Tuning a nanobody against a lipoprotein

The target is a lipoprotein, or possibly one domain of it, and the binder is a nanobody.

Target sequence: MKKFAVVLSVPLLLSACAYFQKNPDAGEPVTDTTTQRSVNDVVACLTQVATSHNAAFKSTAIPQGQMLDFGDSNIIKVRSDNGATTYRFYAGKRHVNNLWIETAGKTCAP

Starting nanobody: QVQLVESGGGLVQPGRSLRLSCAASGYTISDDLMAWYRQAPGKQRELVASILSDDMTAYADSVKGRFTISRDNGKNTVYLQMNSLKPEDTAVYYCNVAEKNYWGQGTQVTVSS

The site on the target comprises helical residues Val49, Ser52, His53, Leu99, Trp100, Glu102, Thr103 and Lys106, and a loop of Arg94, His95, Val96 and Asn97. Numbering runs sequentially along each chain, without an antibody scheme. All structures and binding changes here are computed, not measured in a laboratory.

At the start, the binder's Leu33 (CDR1) rests on the target's Leu99 and Trp100, and framework Leu47 on Val96 and Asn97. In CDR2, Leu52 meets the target's Leu99 and Glu102, Met56 meets Arg94, and Ala58 meets His95, Val96 and Leu99. Glu99 (CDR3) hydrogen-bonds to the target's Thr103. Mutations are always in the binder, and each variant is compared with the parent, the best design so far.

1. Problem: Do L33W, L52K and Y59I weaken the predicted interaction? Solution: Yes, they weaken it. The model cannot place this variant reliably. Both original leucines lie against the target's Leu99, so a bulky indole and a charged lysine may suit that nonpolar surface poorly. The binder's Tyr59 only grazes the target's Val96, but its replacement could also contribute.

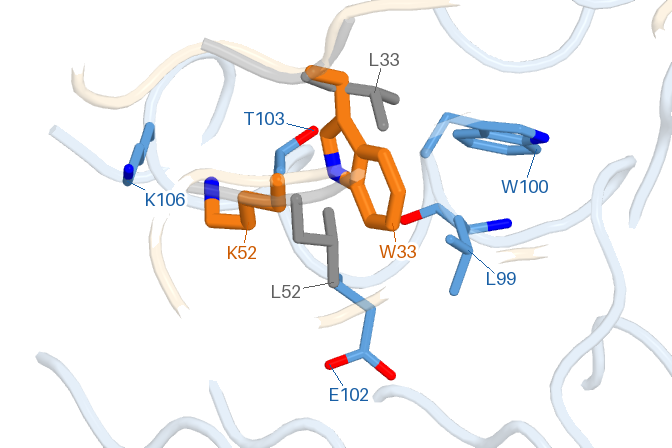
L33W and L52K, overlaid on the parent's pose near target Leu99, Trp100 and Glu102, with old side chains gray, new ones orange and target residues blue. The close-ups each come from a single predicted structure, whose polar contacts are dashed; a bond that most other predictions lack is treated as absent in the text.

2. Problem: Could you say whether L52T with A58I is favourable for binding? Solution: No, it is predicted to be unfavourable. No dependable binding mode emerges. Threonine offers less nonpolar surface than the leucine lying on the target's Leu99 and Glu102, while isoleucine may crowd the target's His95 and Val96, where alanine fits.

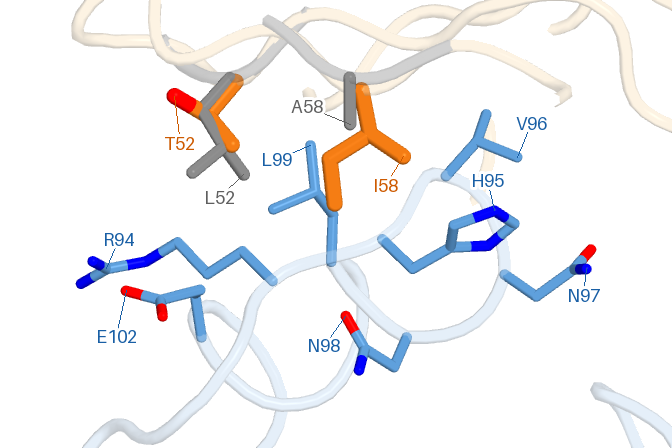
A58I and L52T, overlaid on the parent's pose near target His95, Val96, Leu99 and Glu102.

3. Problem: Are S53T and T57L likely to make the binder stickier? Solution: Yes, it is predicted to be far stickier. The mutated side chains explain little: position 53 loses its faint touch on the target's Lys106, and position 57 still only brushes the target's Leu99. Their neighbours rearrange, however. The binder's Met56 gains the target's Leu99 and Glu102, its Leu52 gains Thr103, and both Leu52 and Ala58 release Leu99. CDR2 may simply sit better. This variant becomes the parent.

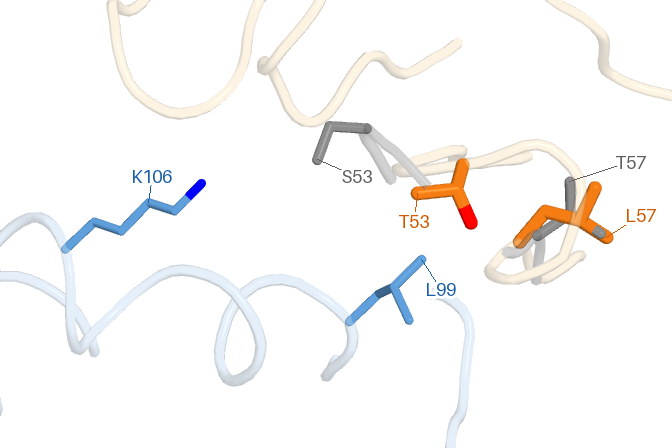
S53T and T57L beside target Leu99 and Lys106.

4. Problem: Do M56I and E99R loosen the modelled complex? Solution: Yes, greatly. The pose shifts, and the binder's Ile56 keeps the target's Glu102 but loses Arg94 and Leu99. The binder's Arg99 gives up glutamate's hydrogen bond to the target's Thr103 and merely skims Thr107. Reversing that charge near the target's Lys106 could be costly, though this pair cannot separate the causes.

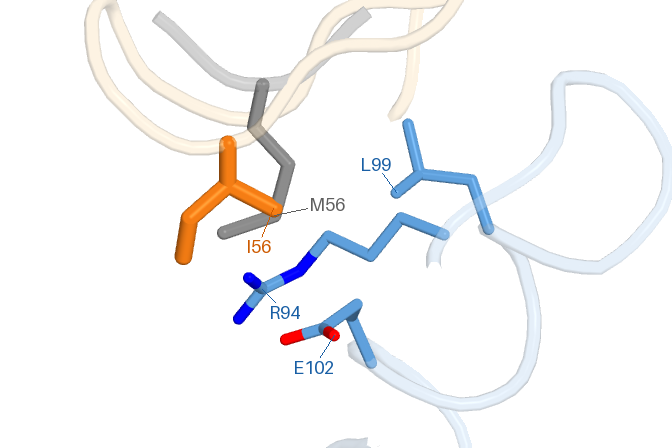
M56I beside target Arg94, Leu99 and Glu102.

5. Problem: Is M56L with L57T a favourable change? Solution: It is predicted to be about neutral. The binder's Leu56 holds the target's Arg94 but no longer covers Leu99 or Glu102, and the restored Thr57 brushes the target's Leu99 as leucine did. The contacts do not explain why the loss costs so little. The parent stays.

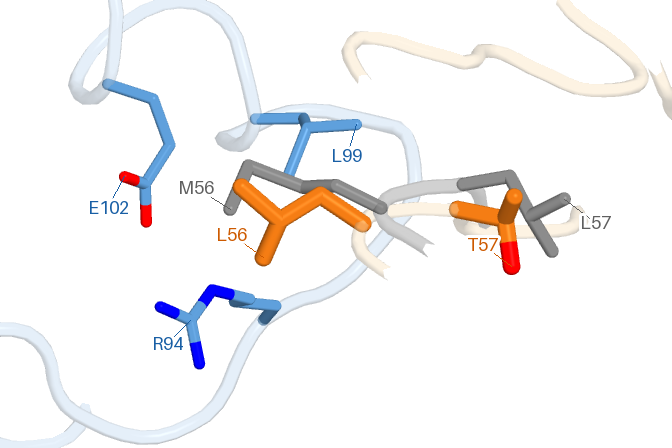
M56L and L57T beside target Arg94, Leu99 and Glu102.

6. Problem: Should S50L, M56D and Y59W give a stickier binder? Solution: No, it is expected to be far less sticky. The model finds no convincing arrangement. Aspartate replaces methionine's nonpolar packing with a negative charge near the target's Glu102. Leucine and tryptophan add bulk at positions that only skirted the target's Val96, where room may be scarce.

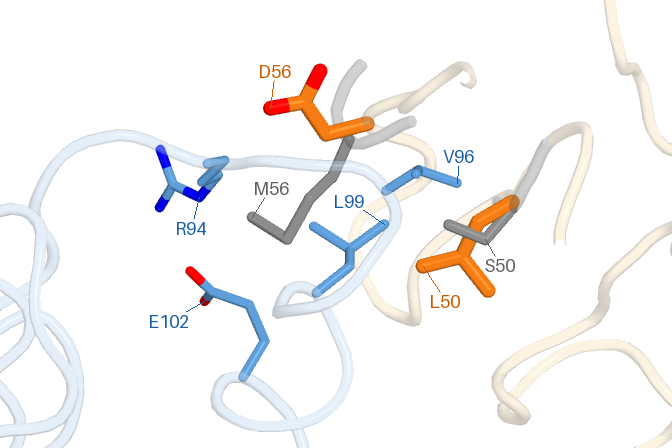
M56D and S50L, overlaid on the parent's pose near target Arg94, Val96, Leu99 and Glu102.

7. Problem: Do M56I, A98I and E99D weaken the interaction? Solution: No, the predicted interaction tightens. The binder's Ile56 now covers the target's Arg94, Leu99 and Glu102, as methionine did, which suggests that E99R was the trouble in variant 4. The binder's Ile98 grazes the target's His53, like the alanine before it. Its shorter Asp99 keeps the negative charge but trades the bond to the target's Thr103 for light contact with His53, Trp100 and Thr103. These contacts do not account for the gain. All three mutations carry forward.

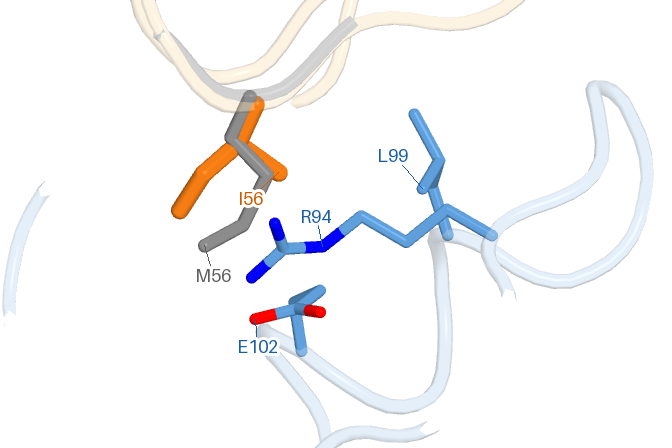
M56I beside target Arg94, Leu99 and Glu102, with the old binder overlaid on the new pose.

8. Problem: Would S50Y, I56Y and Y59M favour binding? Solution: No, they are predicted to be strongly unfavourable. The binder's placement becomes uncertain. In the parent, Ser50 hydrogen-bonds to the backbone of the target's Val96, a spot probably too tight for tyrosine. Another ring at position 56 may fit poorly among the target's Arg94, Leu99 and Glu102, and methionine removes the ring at 59.

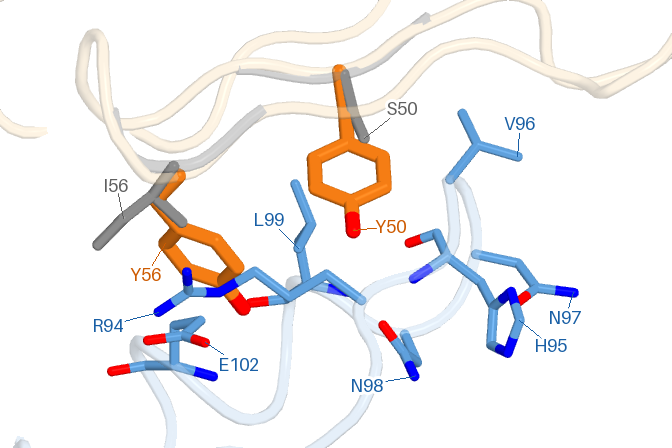
I56Y and S50Y, overlaid on the parent's pose near target Arg94, Val96, Leu99 and Glu102.

9. Problem: Are L52I and L57F likely to increase stickiness? Solution: No, predicted binding falls sharply. No trustworthy pose remains, although both mutations stay hydrophobic. Isoleucine branches closer to the backbone than the leucine resting on the target's Thr103, and phenylalanine enlarges a residue at the fringe of the target's Leu99. Shape may matter as much as hydrophobicity.

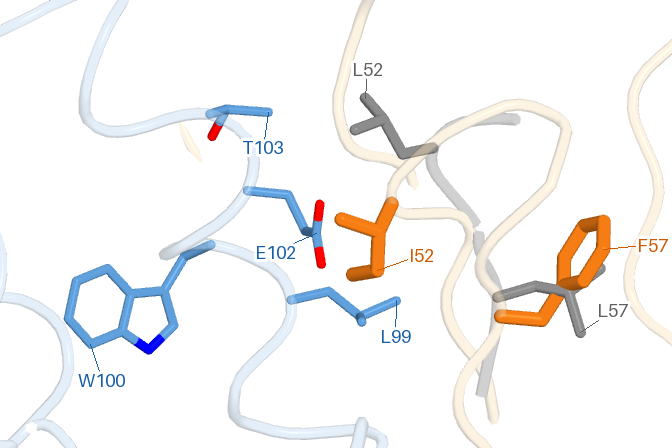
L52I and L57F, overlaid on the parent's pose near target Leu99 and Thr103.

10. Problem: Do L33H and D55Y weaken the interaction? Solution: Yes, the model predicts a large loss. It settles on no clear pose. Histidine puts a polar ring where leucine lies against the target's nonpolar Leu99 and Trp100, and tyrosine removes a negative charge at the edge of the target's Arg94. Either could be responsible.

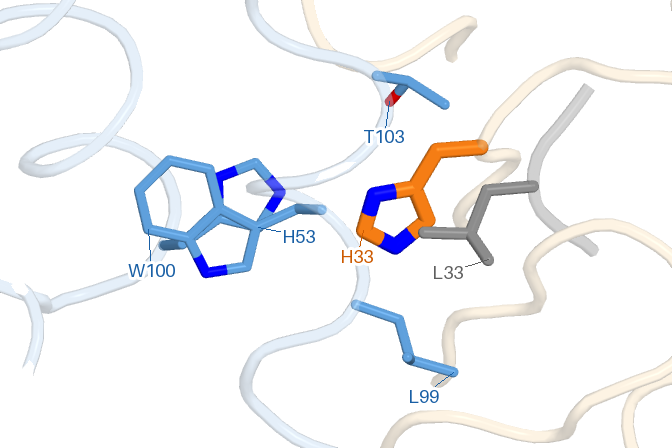
L33H beside target His53, Leu99, Trp100 and Thr103.

11. Problem: Could you say whether I56T with A58V helps binding? Solution: No, it is predicted to be unfavourable. The binder's Thr56 loses the target's Leu99 and Glu102 and scarcely reaches Arg94, while Val58 keeps alanine's partners and adds that arginine. Elsewhere, the binder's Asp32 gains a salt bridge to the target's Lys106 and its Leu52 reaches Arg94. But the binder's Leu33 leaves the target's Leu99 and Trp100 for Glu102, and Leu47 loses Asn97. The new contacts apparently cannot repay the lost hydrophobic packing.

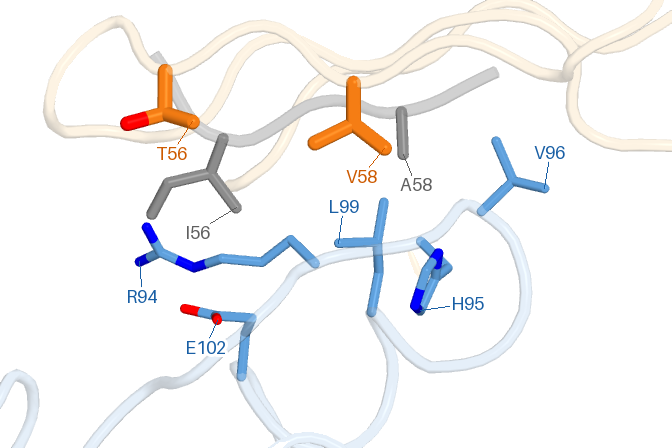
A58V and I56T beside target Arg94, His95, Val96, Leu99 and Glu102.

12. Problem: Are L33I and Y59S likely to make the binder stickier? Solution: No, predicted binding is about unchanged. The binder's Ile33 preserves the packing on the target's Leu99 and Trp100 and adds Thr103, so another aliphatic residue seems acceptable here. Ser59 grazes the target's Val96 as tyrosine did, suggesting that the ring is dispensable. The parent stays.

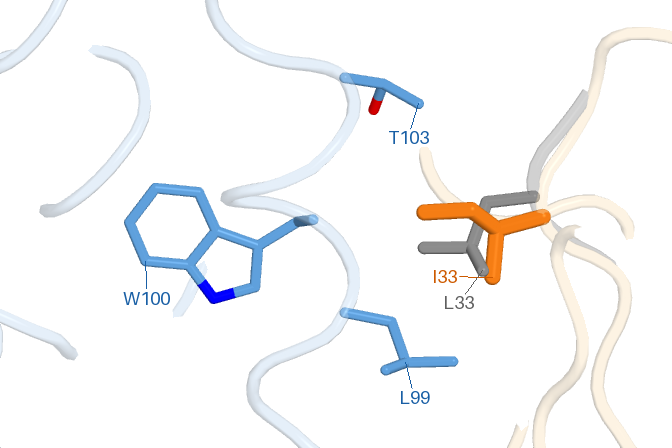
L33I beside target Leu99, Trp100 and Thr103.

13. Problem: Do S50M and Y59L weaken the modelled interaction? Solution: Yes, severely. The variant has no well-defined position on the target. Methionine removes serine's hydrogen bond to the target's Val96 and needs more room. Crowding would fit variants 6 and 8 too, but all three also change position 59.

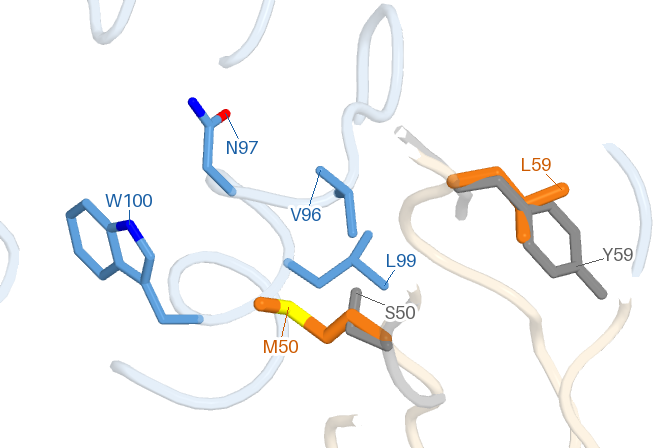
S50M and Y59L, overlaid on the parent's pose near target Val96 and Leu99.

14. Problem: Is D55G with I56G favourable for binding? Solution: No, it is predicted to be very unfavourable. The model cannot seat the binder with confidence. The glycines strip away the side chain covering the target's Arg94, Leu99 and Glu102, along with the neighbouring negative charge, and may make CDR2 too flexible.

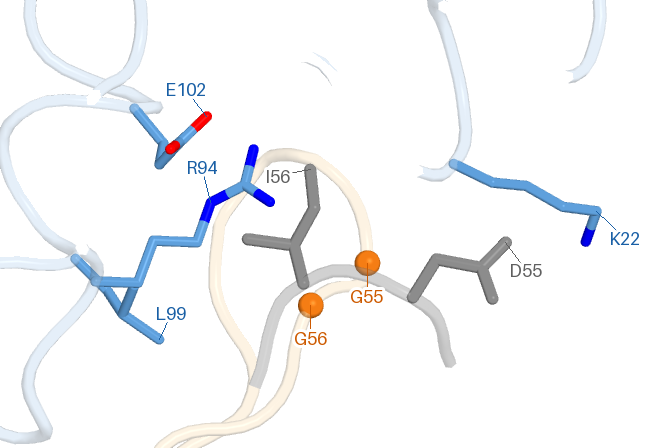
I56G and D55G, overlaid on the parent's pose near target Arg94, Leu99 and Glu102.

15. Problem: Should D55E and Y59I make the binder stickier? Solution: No, it is expected to be much less sticky. No reliable pose is found. The original residues only brush the target's Arg94 and Val96, respectively, and glutamate keeps the charge, so contacts offer little explanation. The binder's own loop shape may be disturbed.

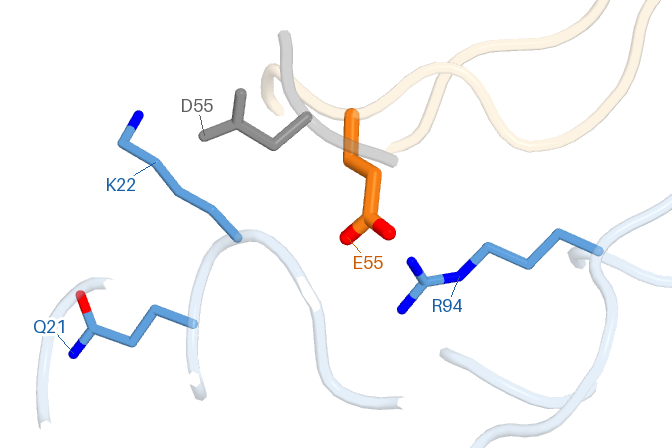
D55E, overlaid on the parent's pose near target Gln21, Lys22 and Arg94.

16. Problem: Do L57Q and A58M weaken the interaction? Solution: Yes, it is predicted to weaken greatly. The binding mode is left unresolved. Methionine probably overfills alanine's place against the target's His95, Val96 and Leu99, consistent with the losses accompanying isoleucine and valine there. Glutamine, at the margin of the target's Leu99, may contribute too.

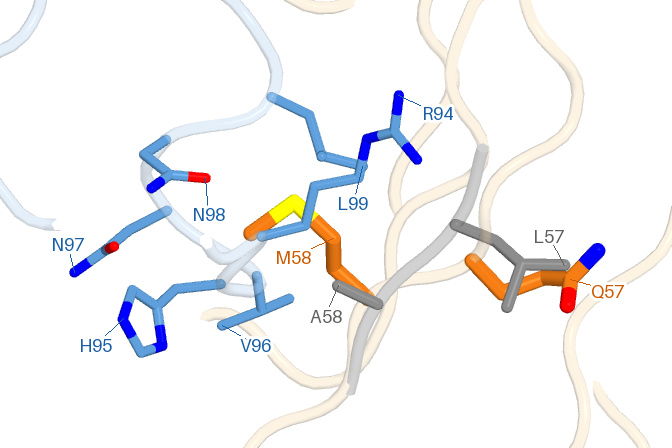
A58M and L57Q, overlaid on the parent's pose near target His95, Val96 and Leu99.

17. Problem: Would S50A with D54E be a favourable change? Solution: Yes, it is predicted to be favourable. The binder's Ala50 gives up the hydrogen bond to the target's Val96 and lightly touches Val96 and Leu99, while its Leu47 loses the target's Asn97. Position 54 has no lasting target contact before or after. Contacts do not explain the gain, but smallness at 50 seems to matter more than the hydroxyl. This variant becomes the parent.

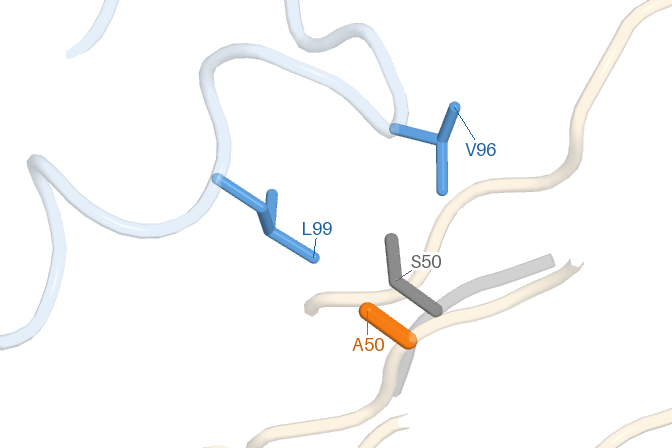
S50A beside target Val96 and Leu99.

18. Problem: Are L52R, L57F and Y59L likely to add stickiness? Solution: No, predicted binding drops steeply. The model gives no credible placement. Arginine puts a long, charged chain where leucine rests on the target's Thr103. The other two mutations, at the edges of the target's Leu99 and Val96, also appear in earlier losing variants, so blame cannot be assigned.

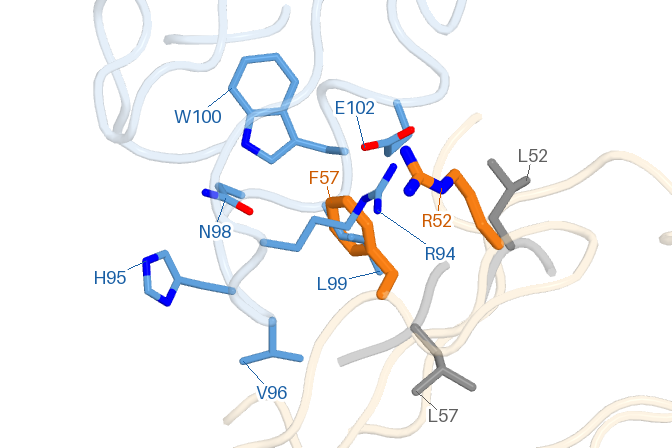
L57F and L52R, overlaid on the parent's pose near target Arg94, Val96, Leu99 and Glu102.

The best design overall is variant 17, carrying S50A, S53T, D54E, M56I, T57L, A98I and E99D. It is predicted to bind far better than the start, with a confidently modelled interface.

Final nanobody: QVQLVESGGGLVQPGRSLRLSCAASGYTISDDLMAWYRQAPGKQRELVAAILTEDILAYADSVKGRFTISRDNGKNTVYLQMNSLKPEDTAVYYCNVIDKNYWGQGTQVTVSS

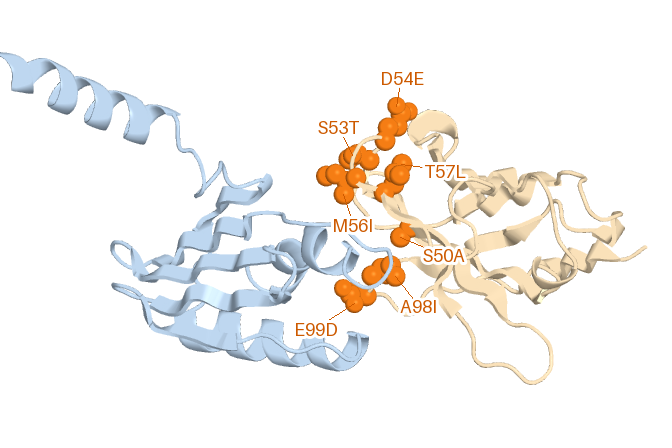
The final complex, with the target pale blue, the binder pale orange and side chains that differ from the start as orange spheres.

What does this target want? The predictions favour aliphatic packing around its Leu99. That means leucine or isoleucine at binder position 33 against the target's Leu99 and Trp100, and isoleucine, methionine or leucine at 56, with the final Ile56 spanning Arg94, Leu99 and Glu102. The binder's Leu52 sits on the target's Thr103, and its Leu47 on Val96. Beside the target's loop, they favour small binder residues: alanine at 58, and alanine or serine at 50. They also favour an acidic residue at binder position 99. In the final model, Asp99 hydrogen-bonds to the target's His53, and the backbone of the binder's Asp31 bonds to the target's Lys106.

The predictions disfavour bulk at binder positions 50 and 58, rings at 33, polar residues or glycine at 56, and arginine at 99. Every variant that replaces Leu52 or Asp55, or puts phenylalanine at 57 or another hydrophobic residue at 59, also fares worse. Because the mutations always come in groups, these preferences remain inferences.